Scientist: The target is a bacterial HIT domain-containing protein: MPYQYDDQNIFAKILRGEIPNQTVLETEHTLAFRDIAPKAPEHILVIPKGPYVALDHFCAEASDAEIVDFHRAVAEICKMIGAGPGDGGDGFRGITNAGENGVQEVPHYHLHILAGRPLGPMLLMR

The starting binder is an antibody Fv: VH: QVQLQQSGPRLVRPSQTLSLTCAISGDSISLNPAYWSWIRQSPSRGLEWLGRTLYDGEWYNKYAVSVESRITVNPDTSRNQFTLQLNSVTPEDTALYYCARLPTISQISDDSFYWGQGTLVTVSS VL: QSALTQPASVSGSPGQSITISCTGTSSDGVRLYFVHWYQQHPDKAPKVLLYEVSKRASGVSSRFSGSKSGNTASLTISGLQAEDQADYHCQSFRSVSRLVFGGGTKLTVL

The two are predicted to dock like this:
């Protein structure tokens, strides 16, 4: 089934200014803001301004300008929080979830940037 | 209201360990992530961040490179306090020492900053 | 010496405006994305004045404002008053995720 963007999700409302956010960075095509319920000492969400549901939707349908802008914004966020290993930071983890198995809770593509401590294994050990 | 209260000796001999305690009231050192920090101040170097501890499920420490071989910051959740230990002190460690609650980069508000009263420590024989 | 450079002293007369600069150097890996400013009166601990470049802490007069351009942050005090006489410190972060303070600026109100 093709992706259908529902513009009533909370990130769409944030982009329209209907719900406040604590902005960290805004570019022409990208918004980054603090997560309201952080899972690490540094927890920032990075979203495209366009109506993309998940990573694969964004990668398939966004313009080159949107894709470049998003990834440049990610680089800037990592520098701002001092997490990038290439700049002497202790590292970060980028997480994006899609669909039911990914446990995606907001149907607007978003990348979590998590940093500030050792973040543990990729998944809980079984 | 959050308050940080410092205690510890004000005179330490060279080669000994400087130990200071910071007790917190009005907040918990393990409730929300914050940089529970030690900073010192001298006329020649101004404010110098030494290190911090941070709770996020476990305790995580970070130290300034200039002192990392000599410093330990120890949290004590049961007493709601954290301590500084600086080993092998020399007269260059003479300074006014502060503890502080400082915010993380991404989780900050106007009530995220608190400083202790300061403790002047002299390292001399 | 500090990775954040501030002038050692600044002076002004009551009613005037003054600006205190805080400059990072790329060779020290200091970036001025998140800059905090502290005011310190004699024999007192530092107190946060501005955070995140330009946000005033609770109870701070609108005479205090902050800005950033390139790798320099600025604290501006307008309508200078005698009680503004204090030391002023900027703080940011190194590329190694460590905190760094400027050398401090002594403000004298003449």
């Amino acid at each position: 089934m093709p992706y259908q963007y529902d513009d009533q999700n909370i990130f769409a409302k944030i982009l329209r200014g209907e719900i406040p956010n604590q902005t960290v960075l805004e570019t022409e095509h990208t918004l980054a803001f603090r997560d309201i319920a952080p899972k690490a000492p540094e927890h920032i969400l990075v979203i495209p301004k366009g109506p993309y549901v998940a990573l694969d939707h964004f990668c398939a349908e966004a313009s080159d300008a949107e894709i470049v802008d998003f990834h440049r914004a990610v680089a800037e966020i990592c520098k701002m929080i001092g997490a990038g290993p290439g700049d002497g930071g202790d590292g970060f983890r980028g997480i994006t979830n899609a669909g039911e198995n990914g446990v995606q809770e907001v149907p607007h593509y978003h990348l979590h940037i998590l940093a500030g401590r050792p973040l543990g294994p990729m998944l809980l050990m079984r | 209201q959050v308050q940080l209260q410092q205690s510890g000796p004000r005179l330490v001999r060279p080669s000994q360990t400087l130990s200071l305690t910071c007790a917190i009231s009005g907040d918990s050192i393990s409730l929300n992530p914050a940089y529970w920090s030690w900073i010192r101040q001298s006329p020649s170097r101004g404010l110098e961040w030494l290190g911090r501890t941070l709770y996020d499920g476990e305790w995580y420490n970070k130290y300034a490179v200039s002192v990392e071989s000599r410093i330990t910051v120890n949290p004590d959740t049961s007493r709601n306090q954290f301590t500084l230990q600086l080993n092998s002190v020399t007269p260059e460690d003479t300074a006014l020492y502060y503890c502080a609650r400082l915010p993380t980069i991404s989780q900050i508000s106007d009530d995220s900053f608190y400083w202790g009263q300061g403790t002047l420590v002299t390292v001399s024989s | 010496q500090s990775a954040l450079t501030q002038p050692a002293s600044v002076s002004g007369s009551p009613g005037q405006s003054i600006t205190i600069s805080c400059t990072g150097t790329s060779s020290d890996g200091v970036r001025l994305y998140f800059v905090h400013w502290y005011q310190q009166h004699p024999d007192k601990a530092p107190k946060v004045l501005l955070y995140e470049v330009s946000k005033r802490a609770s109870g701070v007069s609108s005479r205090f404002s902050g800005s950033k351009s390139g790798n320099t942050a600025s604290l501006t005090i307008s309508g200078l008053q005698a009680e503004d006489q204090a030391d002023y410190h900027c703080q940011s972060f190194r590329s190694v995720s460590r905190l760094v303070f400027g050398g401090g600026t002594k403000l004298t109100v003449l």

Where do they meet?

Colleague: Numbering runs sequentially along each chain, with binder residues marked VH or VL and unmarked residues belonging to the target. CDR-H3 hydrogen-bonds to Arg34 and the stretch from Ala40 to His43, largely through backbone atoms. CDR-H2 covers Pro41, Arg117 and Pro118. CDR-L1 lies along the helix bearing Glu76, Lys79 and Met80, while CDR-L3 reaches Asp87 and Gly88. All structures and binding changes here are computational predictions, not observations.

Scientist: What does VL Ser95Glu/Ser97Asp do?

Colleague: This candidate is predicted to bind far worse than the start, which remains the running best. VL Ser95 hydrogen-bonds to the Asp87 backbone, and VL Ser97 grazes Asp90. No reliable pose emerges for the candidate, but its new carboxylates may repel this acidic loop.

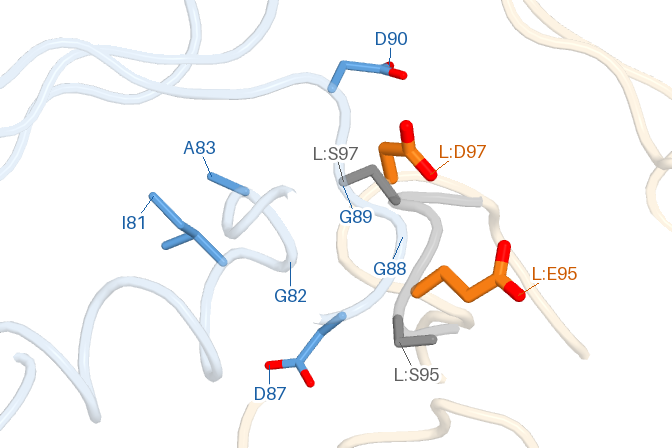
VL Ser95Glu/Ser97Asp overlaid on the earlier pose near target Asp87 and Asp90, with old side chains gray, new ones orange and target residues blue. Throughout, dashed lines are the polar contacts of just the one model drawn; only those that persist from model to model count as bonds in the text.

Scientist: And VL Tyr33Phe/Ser95Tyr?

Colleague: Predicted binding is much worse, with no dependable pose. Phenylalanine lacks the hydroxyl that lets VL Tyr33 bond to Glu76, and tyrosine at VL 95 could crowd Asp87. Either might be responsible.

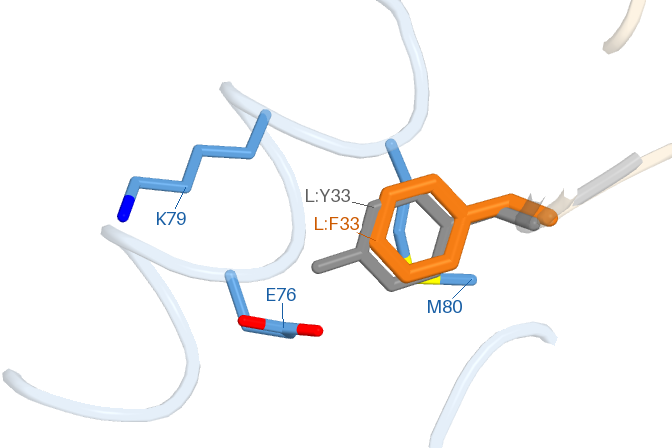
VL Tyr33Phe beside target Glu76, Lys79 and Met80.

Scientist: How about VH Gln107Arg with VL Val96Ile?

Colleague: It is predicted to bind better and becomes the running best. The arginine preserves glutamine's contact with Pro38 and its hydrogen bonds to the Ala40 and Pro41 backbone. Where valine rests on Gly88, the larger isoleucine sits against Glu42, Ile81, Ala83, Ala115 and Gly116, and its backbone bonds to that of Ile81. VH Ser106 loses its bond to Pro41. Fuller packing plausibly explains the gain, though neither mutation is tested alone.

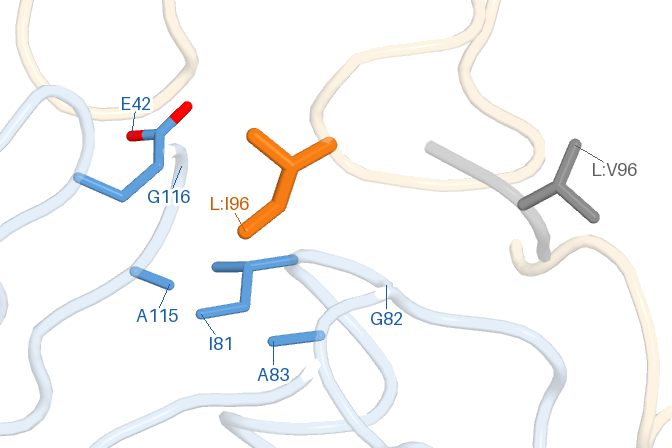
VL Val96Ile among target Glu42, Ile81 and Ala115, with the old binder overlaid on the new pose.

Scientist: What follows from VH Thr104Arg/Ser106Gly plus VL Arg31Lys/Phe34Leu?

Colleague: Far worse predicted binding, and no trustworthy placement. In the running best, VH Thr104 bonds to the Pro41 backbone, and VH Ser106 to Glu42 and the His43 backbone. Removing both hydroxyls may undo that close fit. The VL mutations could also disturb VL Arg31's salt bridge to Glu76 and VL Phe34's contact with Met80.

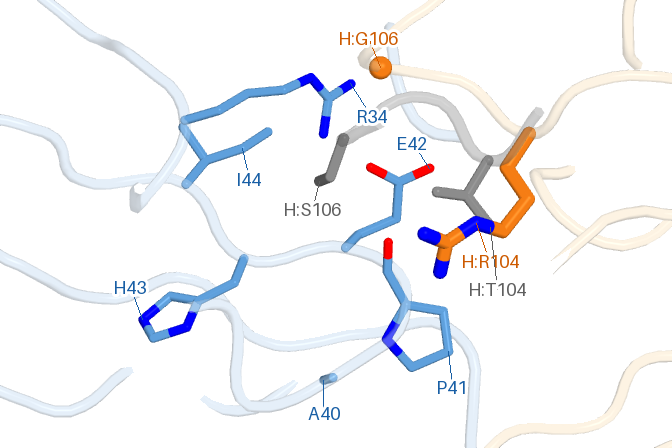
VH Thr104Arg/Ser106Gly near target Pro41, Glu42 and His43.

Scientist: And VH Ile105Glu/Arg107Phe?

Colleague: That pair is predicted to bind much worse. VH Ile105 lies against Glu42 and Ile81, so glutamate would put negative charge between an acid and a hydrophobic residue. Phenylalanine's side chain cannot replace VH Arg107's hydrogen bonds. Both explanations are inferences, since the pose is uncertain.

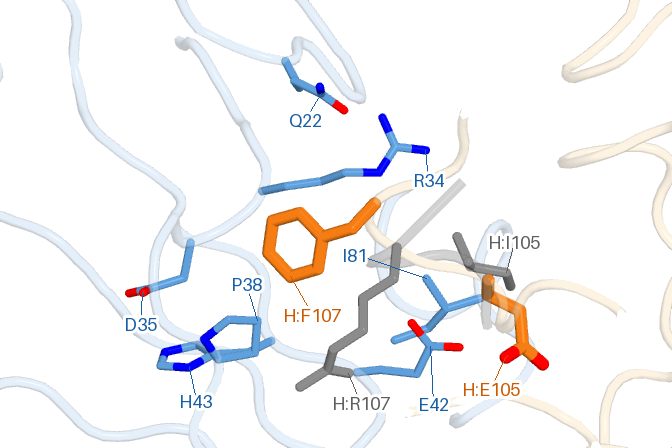
VH Ile105Glu/Arg107Phe overlaid on the earlier pose near target Pro38, Glu42 and Ile81.

Scientist: What about VH Ser106Gln with VL Ile96Trp?

Colleague: Binding is predicted to be far worse, without a settled pose. The serine fits against Glu42 and the isoleucine nestles by Ile81 and Ala115. Both replacements are larger and may overfill these spaces.

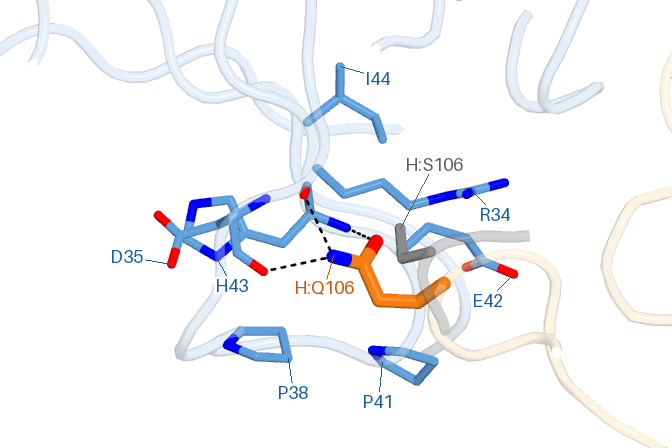
VH Ser106Gln beside target Glu42, His43 and Ile44.

Scientist: How does VH Tyr60Phe/Arg107Asp fare?

Colleague: It is predicted to bind much worse and cannot be placed reliably. Phenylalanine retains the ring that VH Tyr60 lays against Arg117 and Pro118. Aspartate seems the more disruptive change, being short and unable to donate arginine's hydrogen bonds to the target backbone, but the effects are not separated.

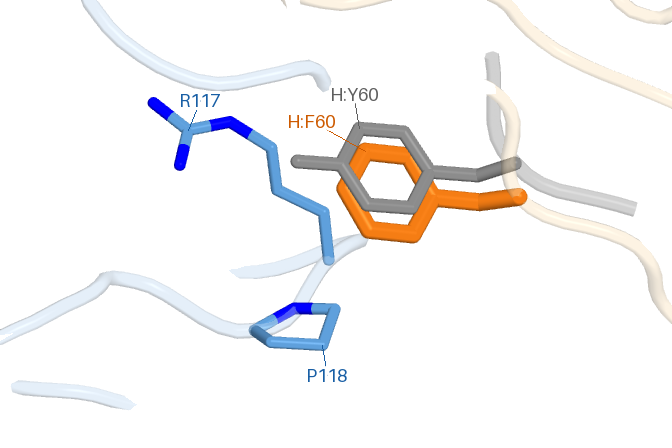
VH Tyr60Phe beside target Arg117 and Pro118.

Scientist: And VH Ile105Met/Ile108Lys with VL Tyr33Asn/Phe34Tyr?

Colleague: Predicted binding is far worse. The mutations alter VH Ile105 against Ile81 and both VL rings against Met80, while lysine brings positive charge near Arg34. Without a credible pose, the contacts cannot single out a cause.

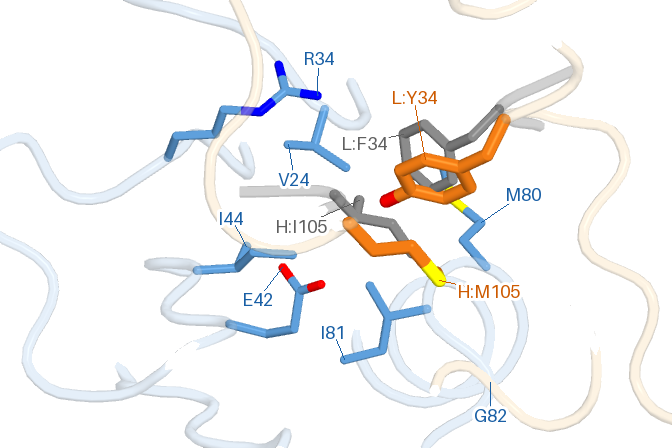
VH Ile105Met and VL Phe34Tyr overlaid on the earlier pose near target Glu42, Met80 and Ile81.

Scientist: What of VH Tyr60Glu/Ile108Tyr with VL Ser95Leu/Ser97His?

Colleague: This candidate is predicted to bind much worse, its pose unresolved. It removes VH Tyr60's ring from Arg117 and Pro118. The other positions have little or no target contact in the running best, but may still lack room for larger residues.

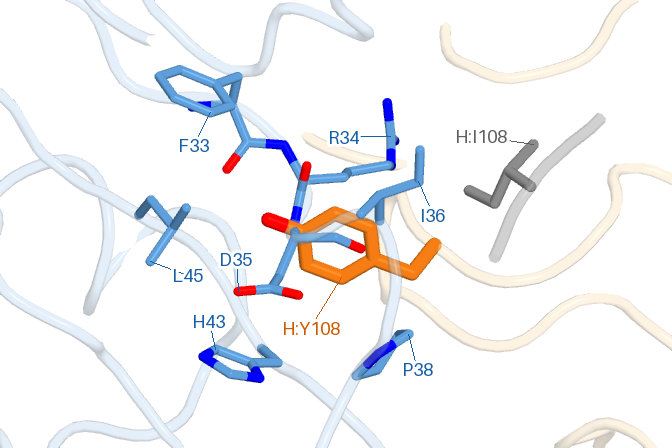
VH Ile108Tyr overlaid on the earlier pose near target Arg34, Asp35 and Pro38.

Scientist: And VH Trp59Phe with VL Tyr33Asn?

Colleague: The pair is predicted to bind better, so both mutations join the running best. Neither residue at VH 59 steadily touches the target. VL Asn33 keeps tyrosine's contact with Met80 but gives up Glu76. Nearby, VL Val30 gains contact with Lys79 and Met80, and VL Arg31 bonds to the Lys79 backbone. The smaller residue may let CDR-L1 settle against the helix, although VH Phe59 could contribute indirectly.

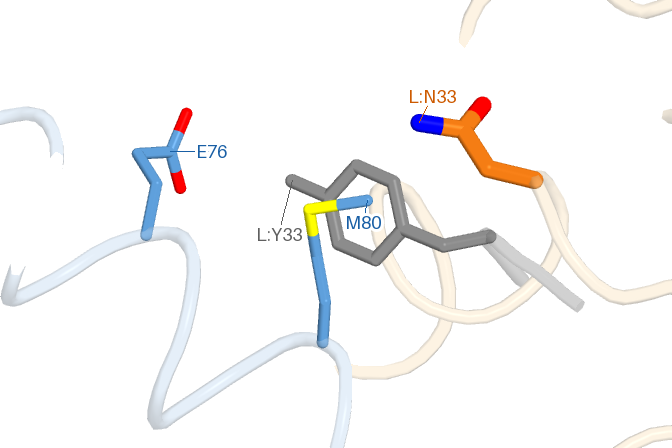
VL Tyr33Asn beside target Glu76 and Met80.

Scientist: What happens with VH Leu31Lys/Pro33Phe/Ile108Ala plus VL Val30Gly?

Colleague: Predicted binding is better, and all four carry forward. VH Phe33 covers Pro38, Ala40 and Pro41, a nonpolar patch suited to an aromatic ring, where proline reaches only Pro41. VH Ala108 bonds through its backbone to Arg34, which isoleucine merely brushes. VH Arg107 now leans on Arg34 and bonds to the Asp35 and His43 backbone.

In exchange, VH Ile105 loses its bond to Arg34, VH Asp56 its packing with Pro41, and VH Ser106 its packing with Glu42. VL Gly30 surrenders most of valine's helix contact, while VH 31 stays off the interface. No single mutation can take the credit.

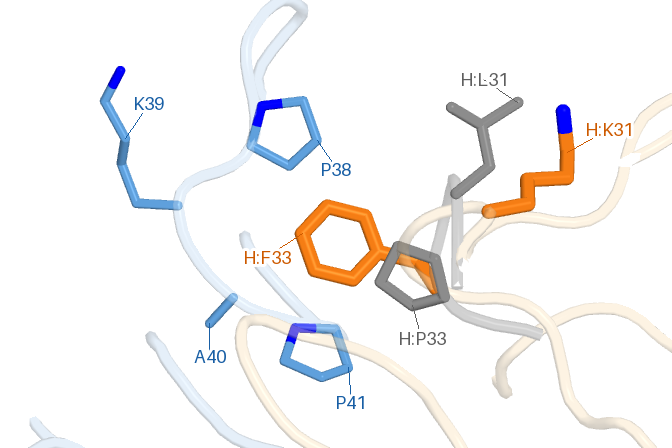
VH Leu31Lys/Pro33Phe with target Pro38, Lys39, Ala40 and Pro41.

Scientist: And VH Leu54Thr/Ile105Leu?

Colleague: It is predicted to bind far worse, with no convincing pose. Threonine offers Pro41 less hydrophobic surface than VH Leu54 does, and leucine's different branching may spoil VH Ile105's fit against Glu42 and Ile81.

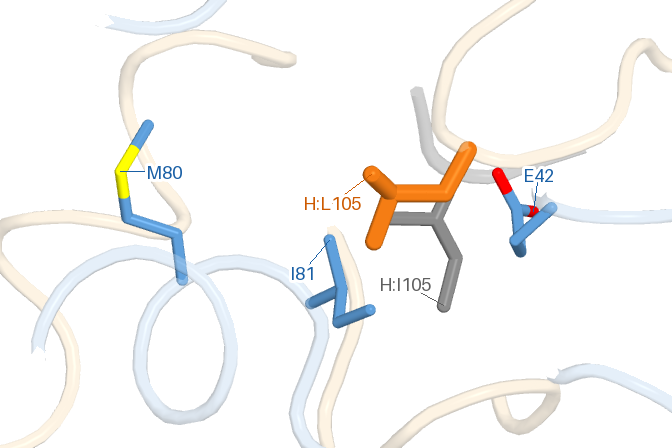
VH Ile105Leu near target Glu42, Met80 and Ile81.

Scientist: How about VH Ile105Phe/Ala108Lys?

Colleague: The prediction is much worse binding. Phenylalanine keeps isoleucine's contacts, adding Met80 and a backbone bond to Arg34. However, lysine loses alanine's bond to Arg34, and VH Arg107 loses its contacts with Arg34, Asp35 and Pro38. Charge repulsion or the ring's bulk may shift the loop.

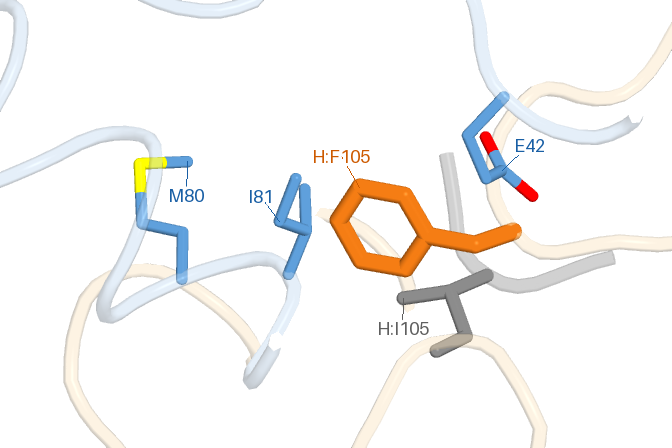
VH Ile105Phe near target Glu42, Met80 and Ile81.

Scientist: What does VH Tyr60Ala with VL Arg31Lys give?

Colleague: Far worse predicted binding and an uncertain pose. Alanine cannot cover Arg117 and Pro118 as tyrosine does. VL Arg31 forms a salt bridge with Asp87 in the running best, and lysine may not reproduce its reach despite sharing its charge.

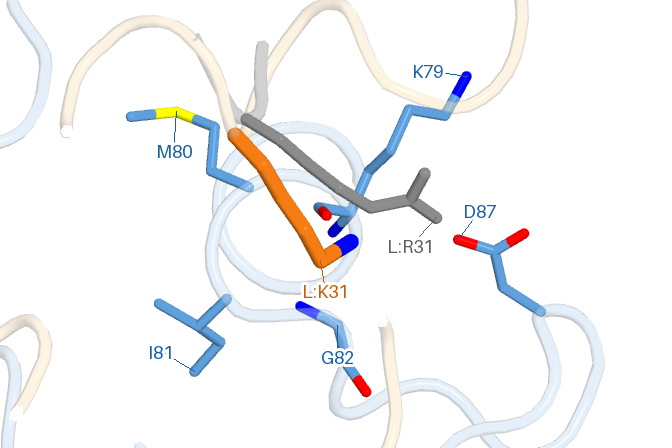
VL Arg31Lys overlaid on the earlier pose near target Lys79 and Asp87.

Scientist: And VH Ser106Asn with VL Gly30His/Arg31Ala/Glu52Asp?

Colleague: This combination is predicted to bind much worse. VL His30 gains a hydrogen bond to Glu76 and rests on Lys79 and Met80, while VH Asn106 reaches Arg34 and Ile44. But serine's side-chain bond to Glu42 disappears, as do VL Arg31's salt bridge and VL Glu52's faint contact with Arg34. Those losses may outweigh the additions.

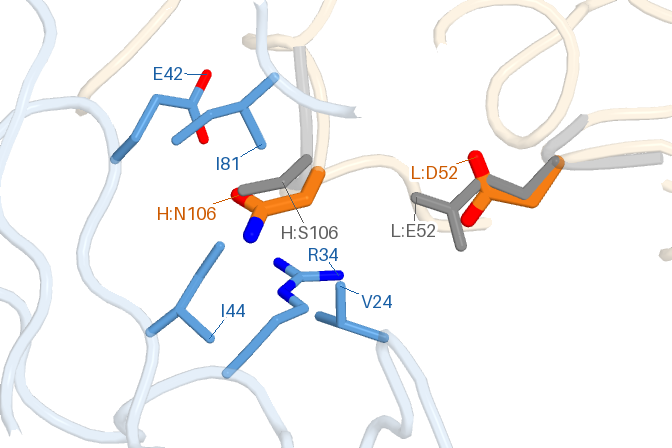
VH Ser106Asn and VL Glu52Asp near target Arg34, Glu42 and Ile44.

Scientist: What about VH Ala108Gln with VL Asn33Ile?

Colleague: Predicted binding is far worse. Glutamine only skims Arg34, losing alanine's backbone bond, and VH Arg107 loses its bond to His43. Isoleucine touches Met80 as asparagine does, but VL Phe34 loses contact with Ile81. The replacements may displace their neighbours.

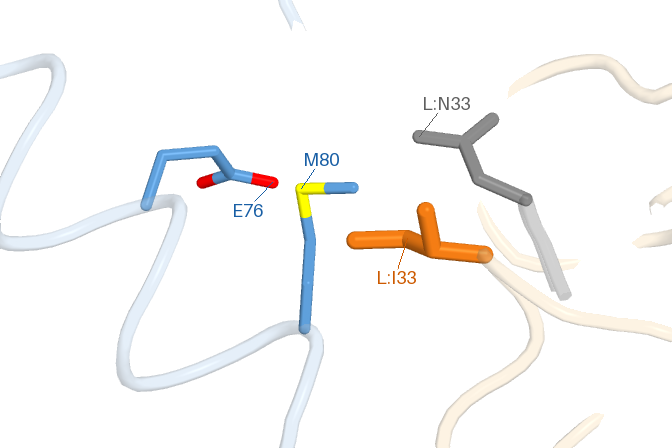
VL Asn33Ile beside target Glu76 and Met80.

Scientist: And VH Thr104Gly/Ile105Val/Ser106Asp with VL Phe93Leu?

Colleague: It is predicted to bind much worse, with no reliable placement. Glycine removes the hydroxyl that bonds to Pro41, valine shortens the side chain against Ile81, and aspartate probably repels Glu42, serine's partner. VL Phe93 has no steady target contact, so any effect there is likely indirect.

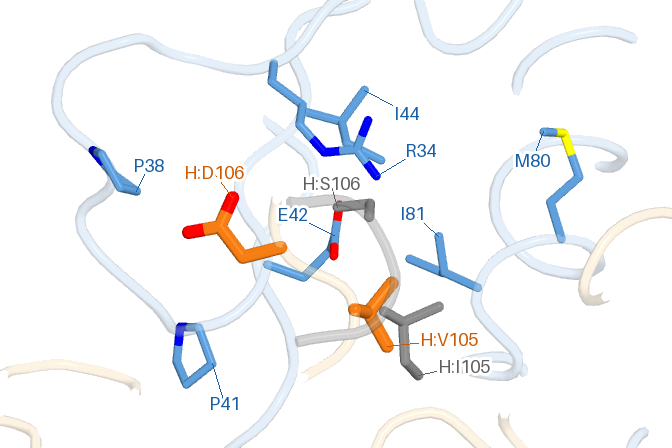
VH Ile105Val/Ser106Asp near target Pro41, Glu42 and Ile81.

Scientist: Which design is best overall?

Colleague: The one carrying VH Leu31Lys/Pro33Phe/Trp59Phe/Gln107Arg/Ile108Ala and VL Val30Gly/Tyr33Asn/Val96Ile. It is predicted to bind far better than the start, with moderate confidence in its modelled interface. Its sequence is: VH: QVQLQQSGPRLVRPSQTLSLTCAISGDSISKNFAYWSWIRQSPSRGLEWLGRTLYDGEFYNKYAVSVESRITVNPDTSRNQFTLQLNSVTPEDTALYYCARLPTISRASDDSFYWGQGTLVTVSS VL: QSALTQPASVSGSPGQSITISCTGTSSDGGRLNFVHWYQQHPDKAPKVLLYEVSKRASGVSSRFSGSKSGNTASLTISGLQAEDQADYHCQSFRSISRLVFGGGTKLTVL

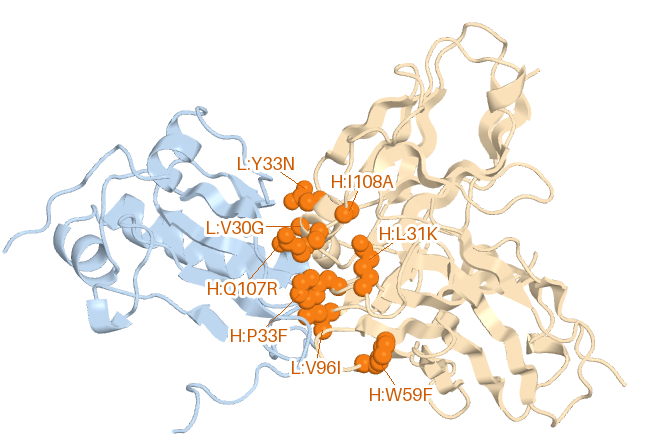
The final complex, with the target pale blue, the binder pale orange and side chains that differ from the start as orange spheres.

Scientist: So what does this target want from a binder?

Colleague: The predictions favor a closely fitted CDR-H3: small hydroxyl residues at VH 104 and 106 for Pro41 and Glu42, isoleucine at VH 105 against Ile81, a long hydrogen-bond donor at VH 107, and alanine at VH 108 beside Arg34.

Around it, they favor aromatic rings at VH 33 and 60 and leucine at VH 54 over the target's prolines, with VL Asn33 and VL Phe34 on Met80 and VL Ile96 by Ala115. Salt bridges link VH Asp56 to Arg117, VH Lys62 to Asp90, and VL Arg31 to Asp87.

Because every candidate combines mutations, individual preferences remain inferences. The predictions argue against acids facing Glu42 or the Asp87 loop, lysine at VH 108, extra bulk at VH 106 or VL 96, and even conservative replacement of VH Ile105.